# Side-chain recognition between a nanobody and a Streptomyces Lsr2 family protein

A surface that mixes charged, polar and oily groups poses a problem of placement: a partner must cover the hydrocarbon while replacing the hydrogen bonds that polar groups give up on leaving water. The site considered here, on an Lsr2 family DNA-binding protein from Streptomyces, was such a surface. Acidic side chains lay near valines, a tryptophan and exposed stretches of backbone. Every structure and outcome described below was computed, with binding judged from the predicted interface and never measured.

Target sequence: MTALPGLAALTSLCPPPPVAPPAPDWPLAEGALGMSLPRDYKELVAAYGPGEFCDFLTLYRPGALSEWVDLTGPMPARLRAQLDAVRSAGTGRSAGARSPGEPRCATEDLLVVGVTGNGHYLFWDTRPRNAPDRWTVAVTERLGAPWFTYSGSVTAFLVDVLGGTLHVPLFPRDLLDDGPSFTPSRLRGRVPVTAPSTWSQVSTSTIRTWARANGHDVPDRGRVPVAILEAWEAATHSDRPRGTDLR

Starting nanobody: QVQLQESGGGLVQAGGSLRLSCAASGRSFSKYFMGWFRQAPGKEREFVAAIGSSGDTTYDADSVKGRFAISRDNAKNTVYLQMNSLKPEDTAVYYCAAASFYFDGNDWEPYAYWGQGTQVTVSS

Modelled complex:
Amino acid sequence: MTALPGLAALTSLCPPPPVAPPAPDWPLAEGALGMSLPRDYKELVAAYGPGEFCDFLTLYRPGALSEWVDLTGPMPARLRAQLDAVRSAGTGRSAGARSPGEPRCATEDLLVVGVTGNGHYLFWDTRPRNAPDRWTVAVTERLGAPWFTYSGSVTAFLVDVLGGTLHVPLFPRDLLDDGPSFTPSRLRGRVPVTAPSTWSQVSTSTIRTWARANGHDVPDRGRVPVAILEAWEAATHSDRPRGTDLR
Amino acid sequence: QVQLQESGGGLVQAGGSLRLSCAASGRSFSKYFMGWFRQAPGKEREFVAAIGSSGDTTYDADSVKGRFAISRDNAKNTVYLQMNSLKPEDTAVYYCAAASFYFDGNDWEPYAYWGQGTQVTVSS
């Protein structure tokens, strides 16, 4: 089976990494979403793996390491709720938060597929549900204004943006100053020295007491070692996605 | 890929002010979502403030709201944290961090790049 024509154009502009992680389990992801996804998107995600285009645009993926870009995580519903709130506030006589060009579809027909470093979200308009390869894309801020709509697929959108034939008014003017690029997540940075949010809410005295009771050698003062913080979290908290896979 | 270097820490009396700087080296600073975190002795690292790549959107932790202001100068590849009305509880190492995508600001997980920190000490 040959790659779709749009993917070939994209890979010529912006080569994928030589080794990408295994593709998502598409039947599992589509089952969780309750819908089929566009073929071009599935091939794009498989070819590139996790990362960002131009150090700016990150596509959502099923089972992403970060819940903030996990297509099957909480963000799609959260963003729909935020859009509903903005749309409800904008239905009065005031022209305040209303946006020309806003897709006419219901918020439940919008499915997030990307996010930028400045809080712009890329959505599919999922109409018609039974023909995902016909879905188009729209870009807006998290608050739902202003909007930019594009009459093509995600892959075609990326080709036009990265090829310089499309300027999205919401995007920075210097987006392509260093040329199109893709940065894989596993090449992005060092192991973070940060704590998960749960242990940021608990005193280090509590964690030291636990650590000593569980046979860890921990200093009486100073920083609690990250290894001990991670061990404490694993023993006491099981329901929060962990950042350990971001390395 | 970006490397981050904080500066501007020091000793200041309560009620005083400091401005922290975070100089970025590498490509594409203008595209990163930037944040400040702090870690006091014996405490967990906590979110302080964040700013979107264009500088139009900012977030502040409740504990610093109204006293601290994050800003950025993309021409100089620098993020700033203006800290006013400082209190002894603001004493901490302050860290600059970068992420390639936007989120609700207060989670450490999306930040892939971190500086080494700068000490701020507020005397009572």

Residues are numbered sequentially along each chain, without an antibody numbering scheme. In the starting model, the nanobody's CDR1 lay by target D55 and L175, CDR2 met the target loop containing G117 and N118, and CDR3 reached from target E52 across to W68. Each mutant was made from, and compared with, the best design so far, called the template.

## S100D

The predicted effect of S100D, in CDR3, was negative. The template's serine had rested against target E52 and formed a hydrogen bond with it, whereas the mutant could not be placed on the target with confidence. Aspartate would set one carboxylate beside another and remove a hydroxyl donor, a likely reason for the loss. The serine was retained.

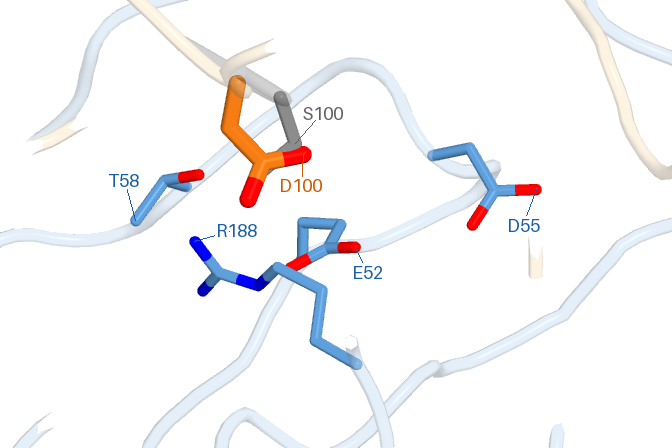
S100D laid onto the template's pose near target E52, D55, T58 and R188, with the old side chain gray, the new one orange and target residues blue. These views use one predicted model apiece and draw its polar contacts as dashes; the text goes by what most predictions agree on, which may be fewer bonds.

## S53N/Y59N/F103L

S53N/Y59N/F103L brought a large predicted loss. In CDR2, S53 had made backbone hydrogen bonds to target G117 and N118, and Y59 had bonded to target R142; in CDR3, F103 had leaned against target W68. No reliable model of the complex emerged. Crowding at 53, shorter reach at 59 or removal of the ring at 103 could each have contributed.

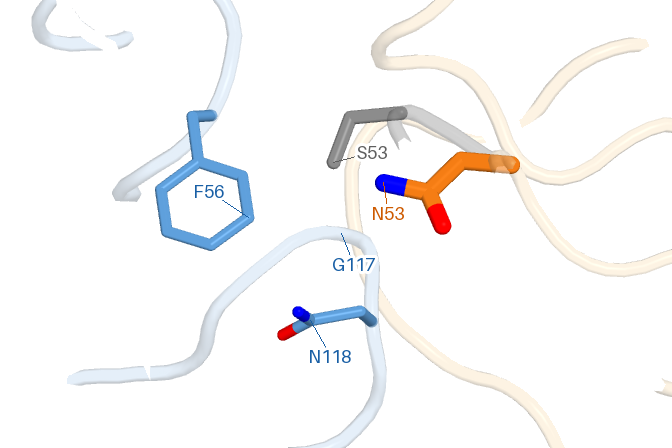
S53N beside target F56, G117 and N118.

## K31T/S53F/E109T

For K31T/S53F/E109T, the predicted effect was strongly negative. K31 of CDR1 had lain along target D55, F56 and L175, bonding to the L175 backbone, while E109 of CDR3 only grazed the target. The mutant's placement was uncertain. Threonine lacks lysine's reach and charge, and phenylalanine would add considerable bulk where S53 met the target loop, but neither change was tested alone.

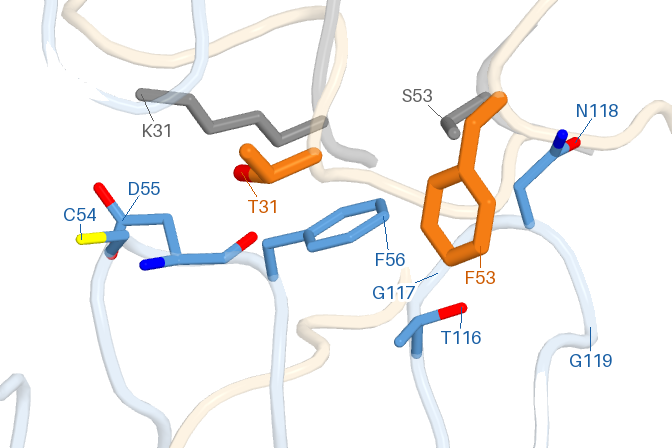
K31T and S53F laid onto the template's pose, near target D55, F56, G117 and N118.

## G52S

G52S, in CDR2, gave a predicted gain. Glycine had made only glancing contact with target G117 and N118, whereas serine sat against N118 and hydrogen-bonded to it. The pose shifted, and nanobody T57 acquired a hydrogen bond to target R142. A hydroxyl seemed well suited here, being small enough to fit and able to pair with an amide, although the shift may also have helped. This mutant became the template.

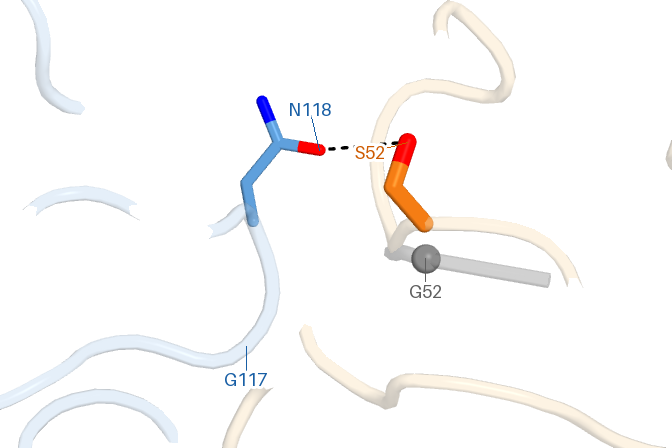
G52S beside target G117 and N118.

## K31Y

A large predicted loss followed K31Y. In the new template, the lysine had donated hydrogen bonds to the backbone of target C54 and L175 while lying against D55, F56 and L175. With tyrosine, no dependable pose was found. A rigid, neutral ring was probably a poor replacement for a flexible cation that could reach backbone carbonyls in an acidic neighborhood.

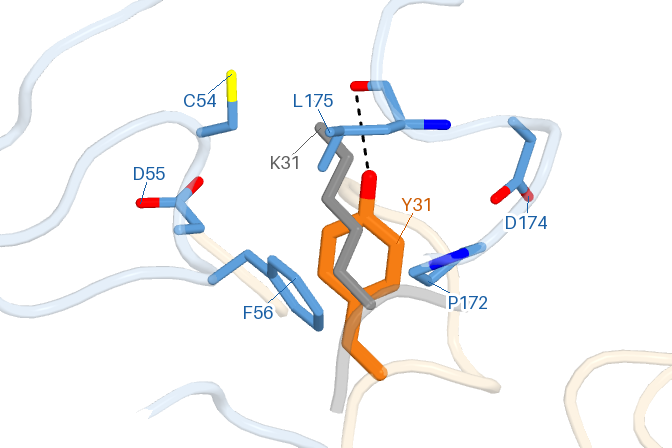
K31Y among target C54, D55, F56, D174 and L175.

## F101R

The predicted effect of F101R, in CDR3, was strongly negative. Phenylalanine had occupied a largely nonpolar patch formed by target T58, W68, V69 and V115, and the arginine mutant yielded no trustworthy complex. Pressing a guanidinium group against this patch would probably cost hydration with little in return.

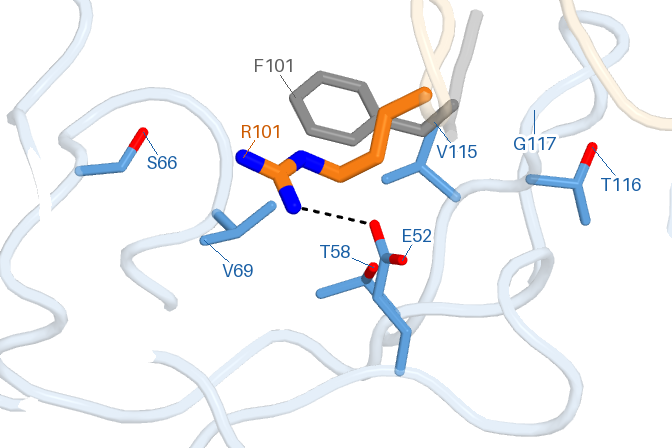
F101R near target E52, T58, V69 and V115.

## D107S

D107S, in CDR3, was predicted to be essentially neutral. Aspartate and serine alike only brushed target W68, although the pose shifted. The charge at this position apparently contributed little in this template, and the substitution was not carried forward.

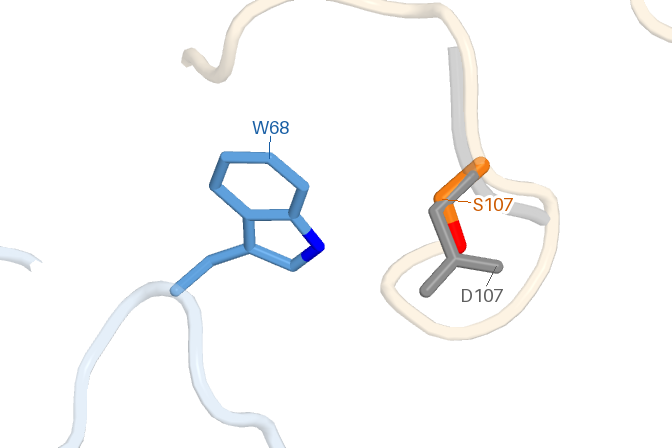
D107S near target W68, with the old binder laid onto the new pose.

## Y113R

Y113R, at the end of CDR3, produced a large predicted loss. The tyrosine had made only marginal contact with target E52, yet its replacement left the binding mode unresolved. The contacts did not explain this result. The ring may have supported the shape of the nanobody's own loop.

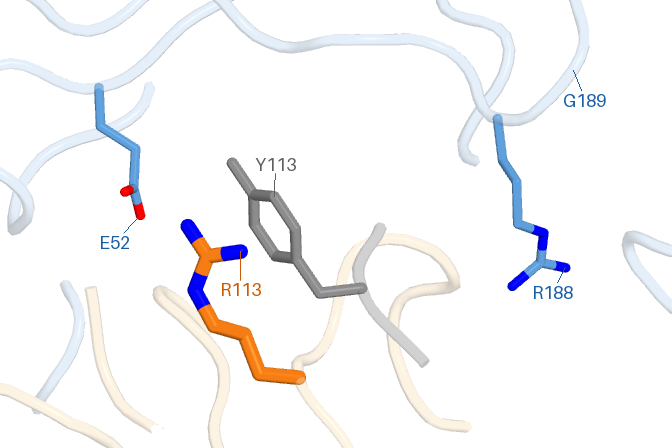
Y113R near target E52, R188 and G189.

## S53R/F101Y/Y113T

With S53R/F101Y/Y113T, the prediction was again a large loss. The substitutions enlarged the serine beside target G117 and N118, added a hydroxyl to the ring facing target V69 and V115, and removed the tyrosine near target E52. The complex could not be modelled reliably, and the individual effects could not be separated. In particular, the result did not establish whether position 101 could accept tyrosine.

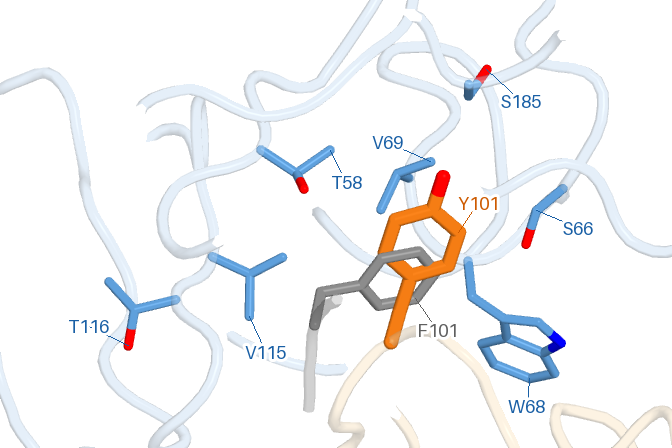
F101Y near target T58, W68, V69 and V115.

## F101D

F101D had a strongly negative predicted effect. It exchanged the ring that had covered target T58, W68, V69 and V115 for a short carboxylate, and no convincing pose remained. Since both charges had now fared badly as single substitutions, the simplest inference was that this patch favored a nonpolar partner.

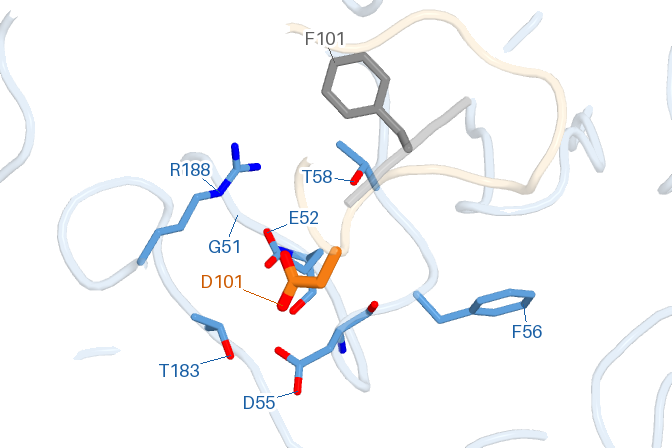
F101D laid onto the template's pose, near target E52, D55, F56 and T58.

## S54T/F103Y/D107G

The combination S54T/F103Y/D107G led to a large predicted loss. In CDR2, S54 had hydrogen-bonded to target N118 through both backbone and side chain; F103 had rested on target W68, which D107 merely skimmed. The mutant's orientation was poorly determined. Threonine and tyrosine look like conservative replacements, but an added methyl or hydroxyl can disturb a close fit, and glycine can loosen a loop. Which mattered remained unknown.

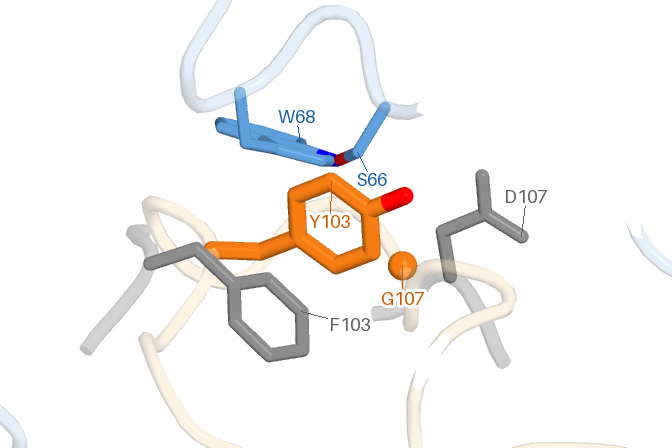
F103Y and D107G laid onto the template's pose, near target S66 and W68.

## S30G/F103W/D104M

The predicted effect of S30G/F103W/D104M was strongly negative. S30 of CDR1 had been in slight contact with target D174, and D104 of CDR3 with target W68, so F103 held the only substantial contact of the three, also with W68. No credible arrangement was obtained. The larger indole might have fitted poorly, but the removal of a hydroxyl and a charge prevented any firm attribution.

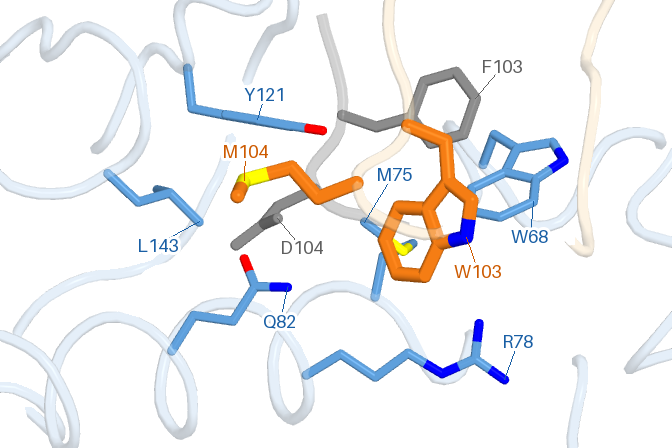
F103W and D104M near target W68, M75, R78 and Y121.

## K31R

K31R resulted in a predicted gain. Arginine preserved lysine's contacts with target D55, F56 and L175 and its hydrogen bonds to the C54 and L175 backbone, and added a bond to the backbone of D174. The pose shifted, and nanobody D104 formed a salt bridge with target R78. Unlike tyrosine or threonine, arginine keeps a long, positively charged side chain, and its guanidinium spreads donors more widely than lysine's amine. That plausibly suited this cluster of carbonyls. The mutant, carrying G52S/K31R, became the template.

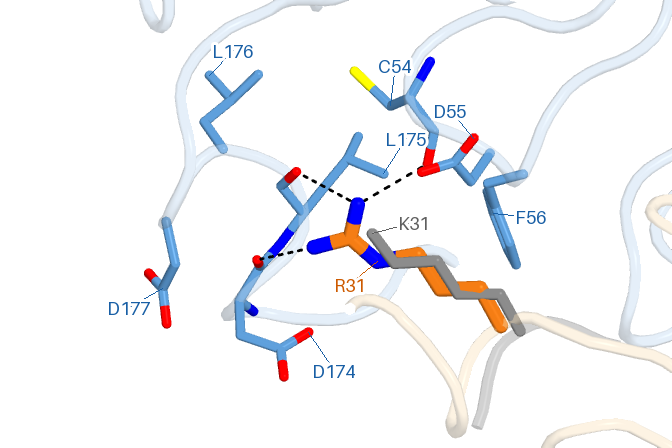
K31R among target C54, D55, F56, D174 and L175.

## S53R

On its own, S53R caused a large predicted loss. The serine had fitted against target N118, bonding to it through side chain and backbone, and had paired backbone to backbone with target G117. The arginine mutant had no well-defined pose. So close an approach probably left little room for a long side chain, a reading consistent with every earlier combination that enlarged this residue.

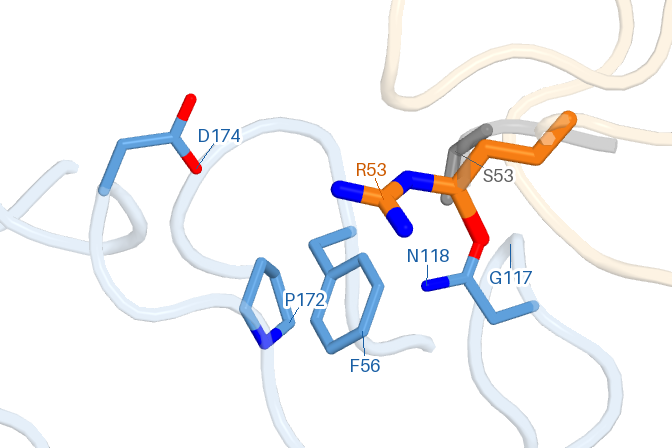
S53R near target F56, G117, N118 and D174.

## F33A/F101I/N106T

The predicted effect of F33A/F101I/N106T was strongly positive. In CDR1, F33 had only grazed target G117, whereas the smaller alanine settled against it. I101 kept the contacts with target T58, V69 and V115 but gave up W68. Position 106, in CDR3, had no persistent target contact before or after.

Elsewhere, nanobody R31 gained a salt bridge with target D178, S30 hydrogen-bonded to target D174, and S52 fitted against target N118. R31 lost its packing against target D55, and nanobody P110 its contact with target W68. Smaller nonpolar side chains may have let the loops seat better, and isoleucine preserved the oily character that arginine and aspartate lacked. No single substitution could be credited, and all three entered the template.

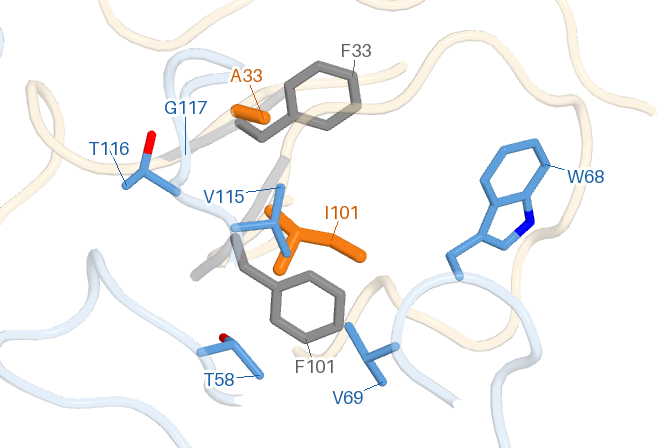
F101I and F33A near target T58, W68, V69, V115 and G117, with the old binder laid onto the new pose.

## S28N/S53D/S100N

S28N/S53D/S100N incurred a large predicted loss. Each serine had been hydrogen-bonded to the target: S28 of CDR1 to D55, S53 to G117 and N118, and S100 to E52 and the backbone of D55 and G117. The mutant could not be positioned with any certainty. Polarity alone was apparently insufficient, perhaps because longer side chains misplace their bonding groups, although the three changes were not separated.

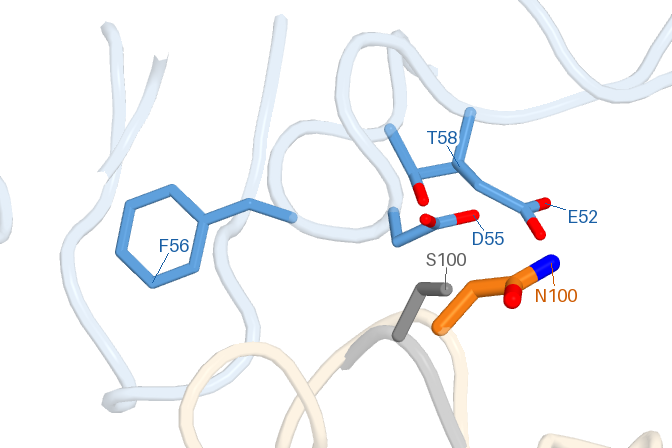
S100N laid onto the template's pose, near target E52, D55, F56 and T58.

## The final design

The best design overall carried K31R/F33A/G52S/F101I/N106T. It showed a large predicted gain over the starting nanobody, and its interface was modelled with confidence.

Final nanobody: QVQLQESGGGLVQAGGSLRLSCAASGRSFSRYAMGWFRQAPGKEREFVAAISSSGDTTYDADSVKGRFAISRDNAKNTVYLQMNSLKPEDTAVYYCAAASIYFDGTDWEPYAYWGQGTQVTVSS

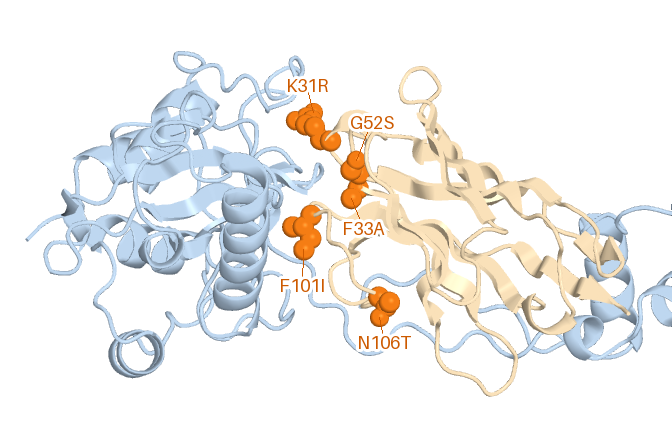
The whole final complex, with the target pale blue, the nanobody pale orange and the side chains that differ from the start as orange spheres.

## What the target asked of a binder

The predictions favored a long cation at nanobody position 31, with arginine preferred to lysine for reaching the backbone of target C54 and L175 and, in the final model, the carboxylate of D178. They favored small hydrogen-bonding residues along the target's G117 and N118: serine improved on glycine at 52, and no mutant replacing S53 or S54 was kept. S100 supplied a neutral donor to target E52.

Position 101 called for a nonpolar side chain against target T58, V69 and V115; isoleucine served in the best design, together with alanine at 33. Supporting contacts came from nanobody S28 and Y32 at target D55, Y102 at the backbone of target T116, F103 at target W68, and D104 at target R78 and R142, though none of these positions was varied alone.

The changes most clearly disfavored by the predictions were a charge of either sign at 101, an acid at 100, tyrosine at 31, and a bulky residue such as arginine at 53. Arginine in place of Y113 was also disfavored, a reminder that a residue with little target contact is not necessarily free to change.